The target was UPF0102 protein AL1_13060 from Rikenellaceae.

Target sequence: MTAAAETGRAGERAATEYLRRAGYEICALNWRQGRYELDIVACREGVLHFVEVKTRRSGSLTPPEAAATQRKFRALSRAAACYLRTVGWEGEVQFDLAAAEAAADGSVRVELIENALEYNW

Starting minibinder: MTKEEFDEKFKERIKEFEKELDKSLPIAEKIELFDDQFFKLIDENKKEIENISKQDLFKIFLKNLIAFEKRQ

Predicted complex (target, then binder):
């Protein structure tokens, strides 16, 4: 396993724990069907949250990539629609971003950015 | 325009799209063509929808996609 892959998994684990501590029920982790992928699907107070995890090392200045914004919206929307059909969810939905920052000591801080489609596009 | 007006415009677009849609296509291919209609409508109305949040556009897309798929 590469260092980058382990950093990404650490970010996903930290985001999952953050959501649990904040009262979310975790519905799916690393959900896949064909080419569709969803990082975390979580529910709280009748709202289903599609949570994308972006992990970076402390001190990185790389901003979110905007050049593929419409493509990311398309991919997320298709994956989300597929998930919703599979589980039969008809309630409210929301897209959020879990920004995970991995420190050199192995700790990971998480900031949850609700309604983060504005930040990714 | 408002998100409600955009939703109605998309529903009108879907009606016209469905008239020409080859009903024999696999559902996965129908969904790809459906997605194209949504993004074309966004591109056509970029200035008019600047104030509609992407979350609201996401919700409009998902609601209409689910309804479209049930009709197939």
């Amino acid at each position: 396993m590469t260092a980058a892959a382990e950093t990404g998994r650490a970010g996903e684990r930290a985001a999952t724990e953050y959501l649990r501590r904040a009262g979310y029920e975790i519905c799916a982790l690393n959900w896949r069907q064909g080419r569709y992928e969803l990082d975390i699907v979580a529910c709280r107070e009748g709202v289903l949250h599609f949570v994308e995890v972006k992990t970076r090392r402390s001190g990185s200045l790389t901003p979110p990539e905007a050049a593929a914004t419409q493509r990311k919206f398309r991919a997320l929307s298709r994956a989300a629609a597929c998930y919703l059909r599979t589980v039969g969810w008809e309630g409210e939905v929301q897209f959020d971003l879990a920004a995970a920052e991995a420190a050199a000591d192995g700790s990971v801080r998480v900031e949850l950015i609700e309604n983060a489609l504005e930040y990714n596009w | 325009m408002t998100k409600e007006e955009f939703d109605e415009k998309f529903k009108e677009r879907i009606k016209e799209f469905e008239k020409e849609l080859d009903k024999s296509l696999p559902i996965a291919e129908k969904i790809e063509l459906f997605d194209d209609q949504f993004f074309k409508l966004i591109d056509e109305n970029k200035k008019e929808i600047e104030n509609i949040s992407k979350q609201d556009l996401f919700k409009i897309f998902l609601k209409n996609l689910i309804a479209f798929e049930k009709r197939q």

Every structure and every effect on binding described here was computed, not measured.

The first round made the binder mutations F39T/K54F. F39, in helix 2, had rested on target Q70, F73 and R74, and K54, in helix 3, on target L117 and W121. Under these mutations, predicted affinity fell. F54 reached target F73, F95, E118 and W121, but T39 held no lasting contact, and binder F58 left target F73 and L117. The lost packing may have outweighed the gain.

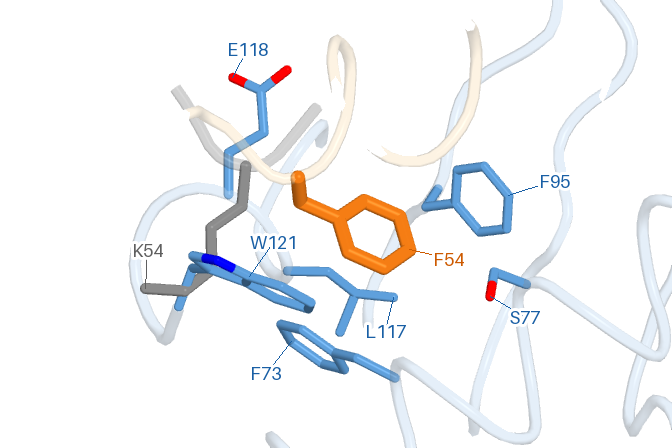
K54F near target F73, F95 and W121, with the old side chain gray, the new one orange and target residues blue. Here and below, any dashes link polar atoms that lie close in one sampled model; the text goes by what most predictions agree on, which may be fewer bonds.

Round two tried F39L/Q55Y/F58Y, again replacing the ring at 39. Q55 had hydrogen-bonded to target N115 and the F95 backbone, while F58 had lain against target F73, S77, A80 and L117. With these in place, the binder was predicted to fall far short of the current lead, still the starting design. No reliable bound structure emerged to show why.

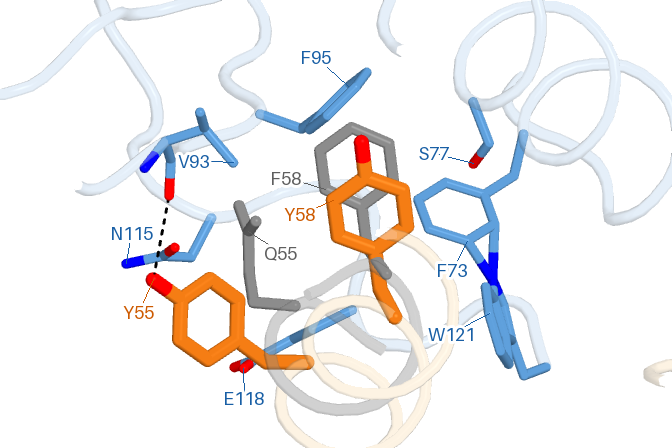
F58Y and Q55Y with target F73, F95 and N115.

Round three, K54R/Q55H/F58Y, altered the helix 3 residues facing target F73, F95, L117 and W121. Computed binding worsened greatly, and the binder could not be placed with confidence. F58Y was shared with the previous round, so an ill-fitting hydroxyl was one possible cause.

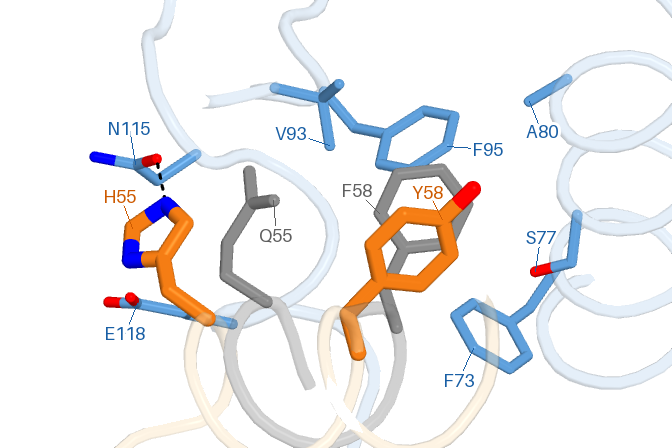
F58Y and Q55H with target F73, A80, F95 and N115.

Round four introduced D36S/Q55N/L65Y. Besides shortening the amide at 55, it replaced D36, salt-bridged to target R74, and L65, which touched target A81. Relative to the current lead, predicted binding was about the same. The salt bridge vanished, N55 kept its hydrogen bond to target F95 but not to N115, and Y65 added target R78. Small gains and losses may have cancelled.

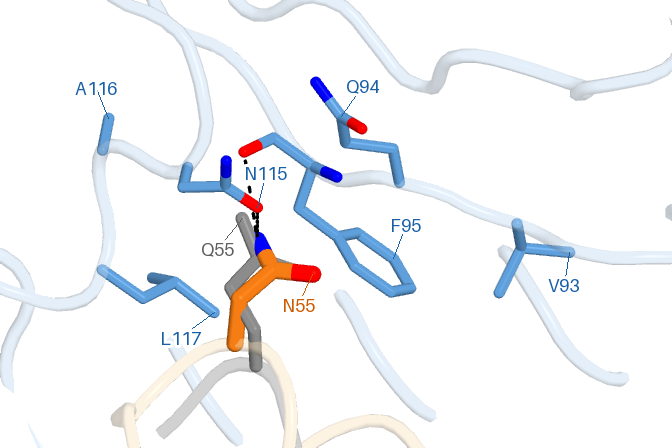
Q55N with target F95, N115 and L117.

Round five made K59M/E69P/K70R, at residues salt-bridged to target E92, R85 and E90, respectively. In this variant, the modelled association was weaker than in the current lead. Its placement was uncertain, though proline, lacking a backbone NH, may have disturbed helix 3.

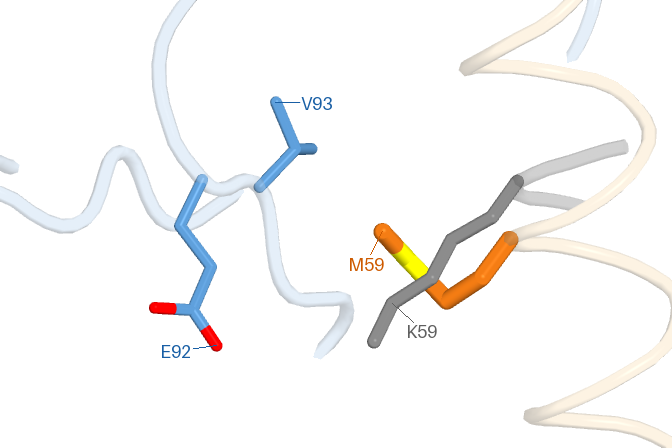
K59M with target E92 and V93.

Round six tested E20S/K47D/E69R. Only E69 had engaged the target steadily, at R85. Predicted affinity moved downward. The other two positions remained out of contact, while R69 sat close to target R85, suggesting that repulsion had replaced attraction.

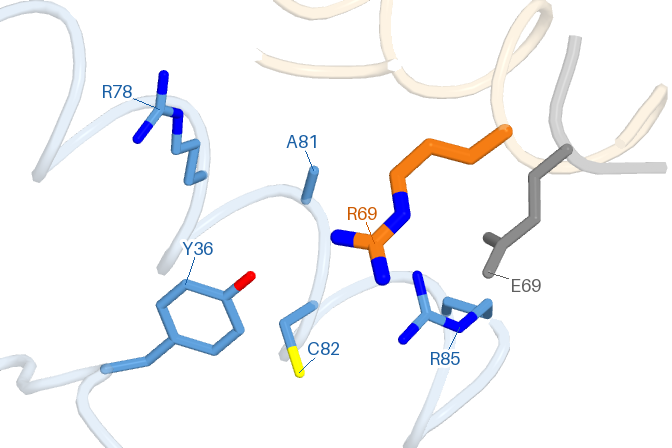
E69R with target A81 and R85.

Round seven, E32K/L57F, changed peripheral residues: E32 had grazed target R35 and R78, and L57 target F73. With both in place, the binder roughly matched the current lead in predicted binding. K32 only brushed target R78, and F57 met target W121, while binder K54 lost target L117, apparently an even trade.

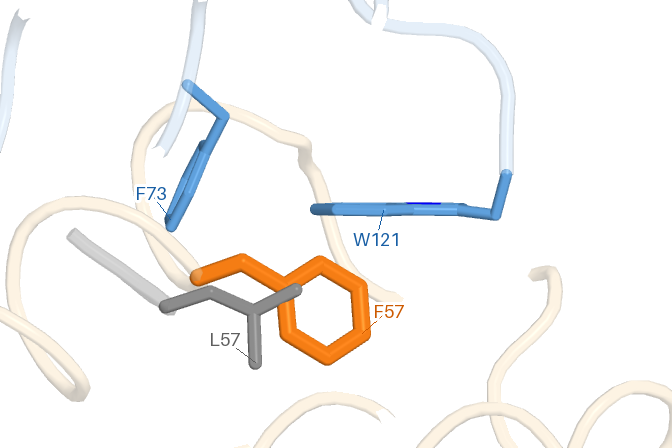
L57F with target F73 and W121.

Round eight made D35L alone, removing a salt bridge to target R78. Computed binding held about level, and the mutation was not kept. Leucine still lay against that arginine, although binder Q55 lost its hold on target F95. Nonpolar contact seemed able to stand in for the charge pair.

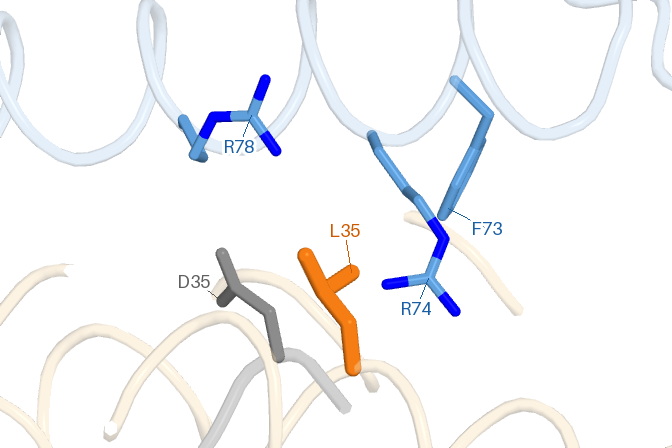
D35L with target F73, R74 and R78.

Round nine introduced F38P/K54P/F61Y. F38 had touched target F73, K54 target L117 and W121, and F61 target S77. The variant was predicted to bind far worse than the current lead. No dependable complex resulted, plausibly because both contacting helices now carried a proline.

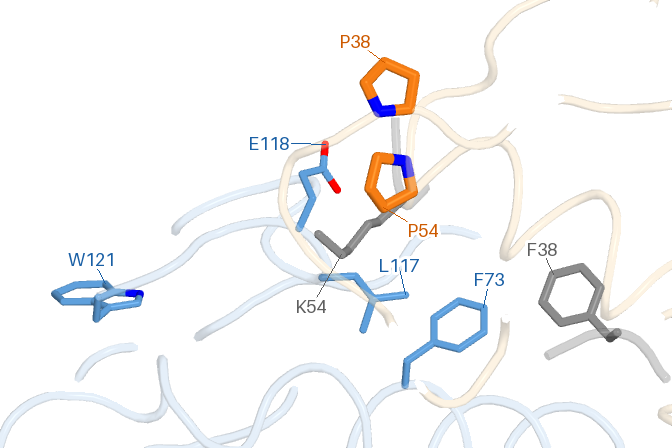
K54P and F38P with target F73, L117 and W121.

Round ten, D36N/I66P, replaced the acid paired with target R74 and the isoleucine resting on target L84. In this variant, the expected bond with the target was weaker. The binding geometry was unresolved, with a helical proline again a suspect.

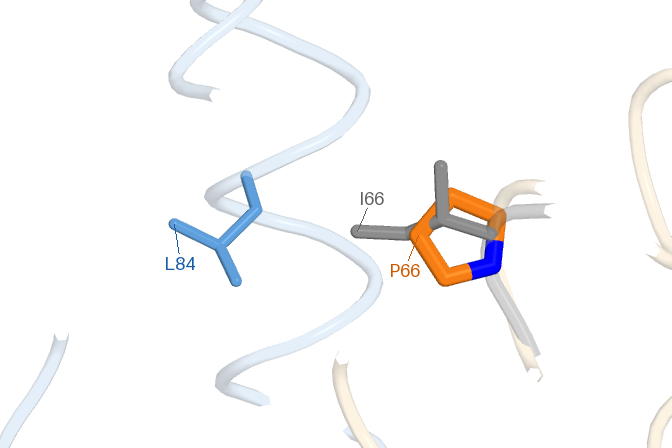
I66P beside target L84, with the variant laid onto the earlier design's pose.

Round eleven tried F39L/F58L/L62M. Both phenylalanines had contacted target F73, and L62 had covered target A80 and A81. Under these mutations, predicted affinity dropped steeply. No trustworthy pose appeared, but since all three replacements were nonpolar, shape and size probably mattered beyond hydrophobicity.

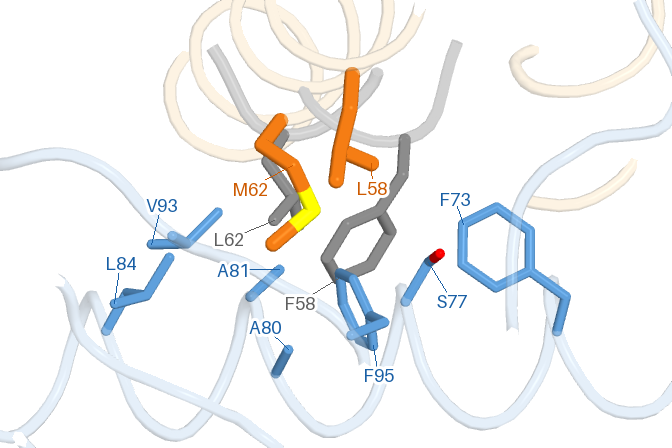
F58L and L62M with target F73, A80, A81 and F95.

Round twelve combined D35L/K54L/E69M. The two acids had paired with target R78 and R85, and K54 had leaned on target L117 and W121. With these in place, the binder was predicted to outperform the current lead by a wide margin, and replaced it. The pose shifted: L35 met target S77 and R78, M69 lay along target L84 and R85, and L54 contacted target F73, L117 and E118, with a backbone hydrogen bond to the last. Binder E32 now engaged target Y36 and R78. Leucine plausibly suited the nonpolar patch better than lysine. Since D35L alone had been neutral, the gain probably required at least one of its companions.

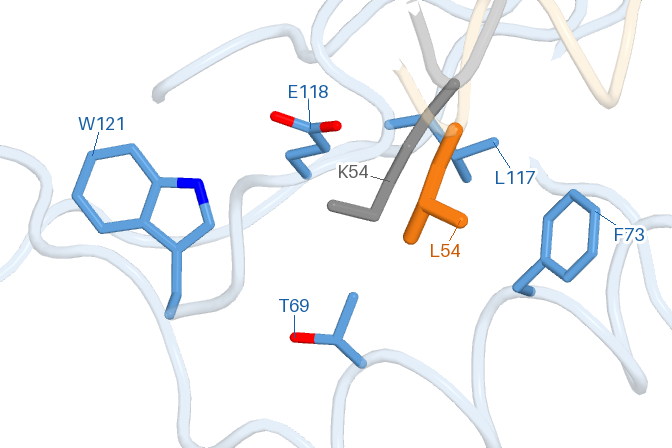
K54L with target F73, L117, E118 and W121.

Round thirteen made I42L, at a helix 2 position without stable target contact. Computed binding improved, and the mutation was carried forward. L42 only skimmed target F73, a contact that binder F58 regained and L57 lost. Repacking around that ring may have helped more than the leucine's own contact.

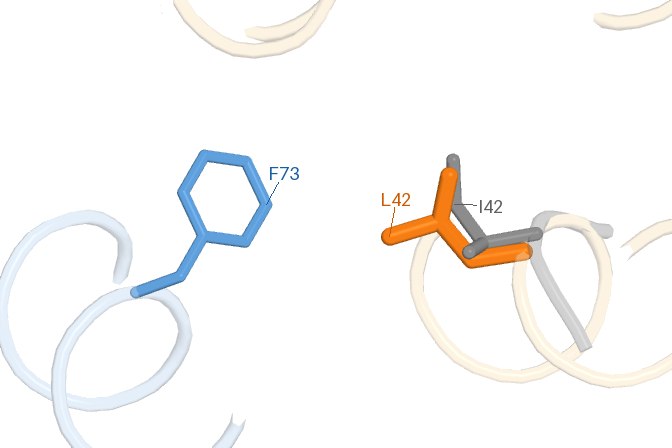
I42L with target F73.

Round fourteen tested L65M/M69G/K70F. L65 had touched target A81, M69 target L84 and R85, and K70 target E90. Relative to the current lead, the variant was expected to bind worse. M65 retained its contact, but G69 and F70 made no steady ones, and the salt bridges of helix 2 rearranged. The end of helix 3 had probably lost useful packing.

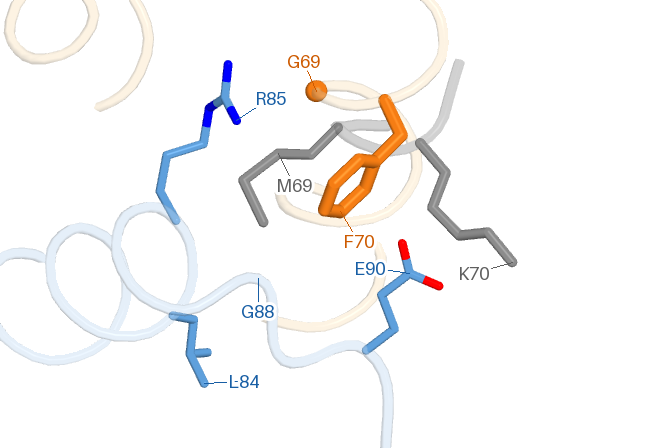
K70F and M69G with target L84, R85 and E90.

Round fifteen introduced Q55D/F58Y/I66R. Q55 had adjoined target F95, N115 and L117, and I66 target L84 and E90, while F58 now sat among target F50, F73, L76, A80, F95 and L117. The modelled association was far weaker than in the current lead, with no reliable pose. A hydroxyl in so nonpolar a pocket could have been costly, as could either new charge.

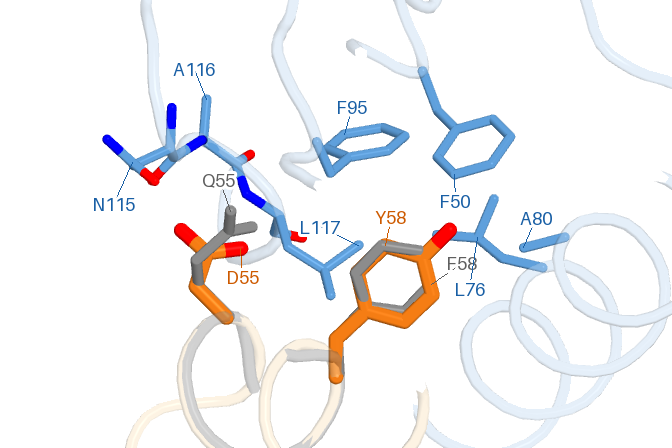
F58Y and Q55D with target F50, L76, F95 and N115, with the variant laid onto the earlier design's pose.

Round sixteen made I31T/F61G. I31 had rested on target R85, and F61 on target S77 and A81. Under this pair, predicted affinity rose sharply, giving a new lead. T31 merely grazed target A81 and R85, and G61 had no lasting contact, but binder F39 gained target F73, while binder L42 and D43 reached target W121. Removing bulk may have let helix 2 settle more favorably, although neither mutation was tested alone.

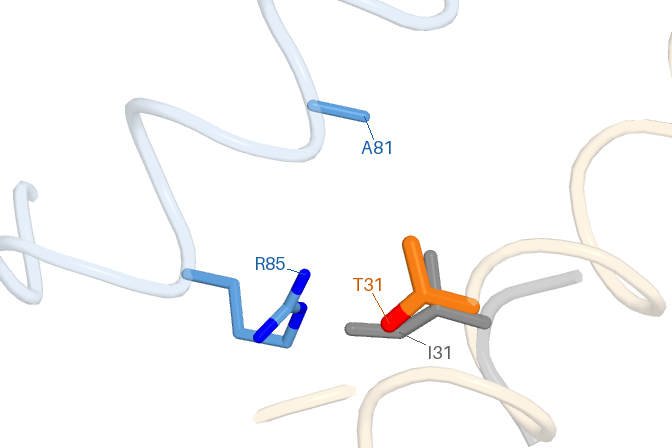
I31T with target A81 and R85.

Round seventeen tried L57H/I66R. L57 had lightly touched target F73 and W121, and I66 had lain against target L84 and E90. With these in place, the binder was predicted to underperform the current lead. R66 hydrogen-bonded to the backbone of target W89, E90 and G91 but left L84, and H57 only brushed target F73. Binder F38 and F39 lost that ring, and D43 its hydrogen bond to target W121. The new polar contacts apparently did not repay these losses.

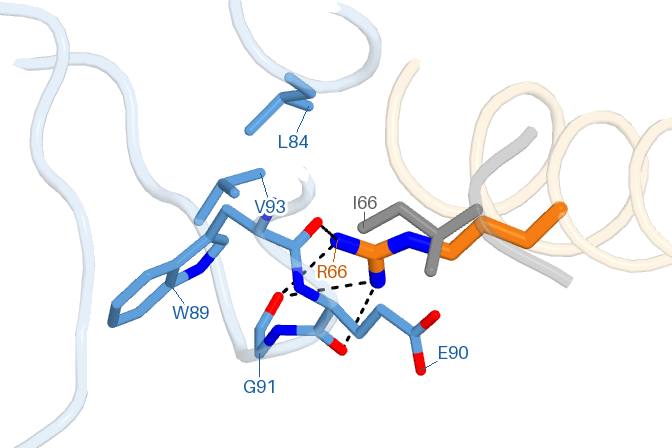
I66R with target L84, W89, E90 and G91.

The best design overall came from round sixteen, carried I31T/D35L/I42L/K54L/F61G/E69M, and was predicted to bind far better than the start.

Final sequence: MTKEEFDEKFKERIKEFEKELDKSLPIAEKTELFLDQFFKLLDENKKEIENISLQDLFKIGLKNLIAFMKRQ

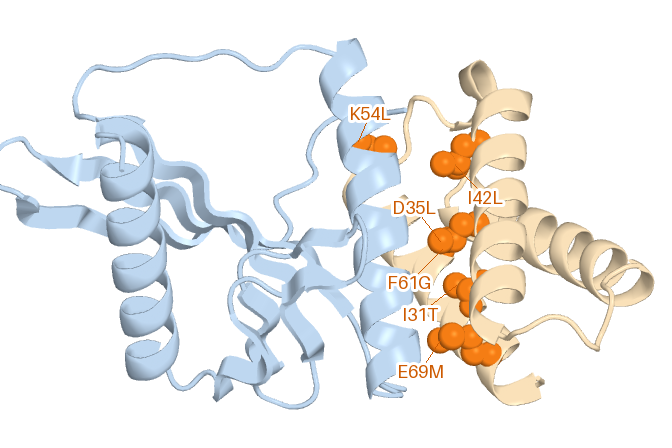
The whole final complex, with the target pale blue, the binder pale orange and side chains that differ from the start as orange spheres.

The predictions favored a closely fitted nonpolar core. Binder F58 occupied the pocket lined by target F50, F73, L76, A80, F95 and L117, while binder F38, F39 and L54 gathered around target F73. Every variant replacing F39 or F58 fared worse, though always with other mutations present. Leucines at 42 and 54 met target W121, and an amide at 55 bonded to the target F95 backbone. Farther along helix 3, hydrophobic L62, I66 and M69 covered target L84, and on helix 2 the acids E32, D36 and D43 paired with target R78 or R74. Smaller residues at 31 and 61 were favored together, while position 35 accepted aspartate or leucine. The predictions argued against prolines in the contacting helices, tyrosine or leucine at 58, a positive charge facing target R85, and giving up nonpolar packing at 66 or 69.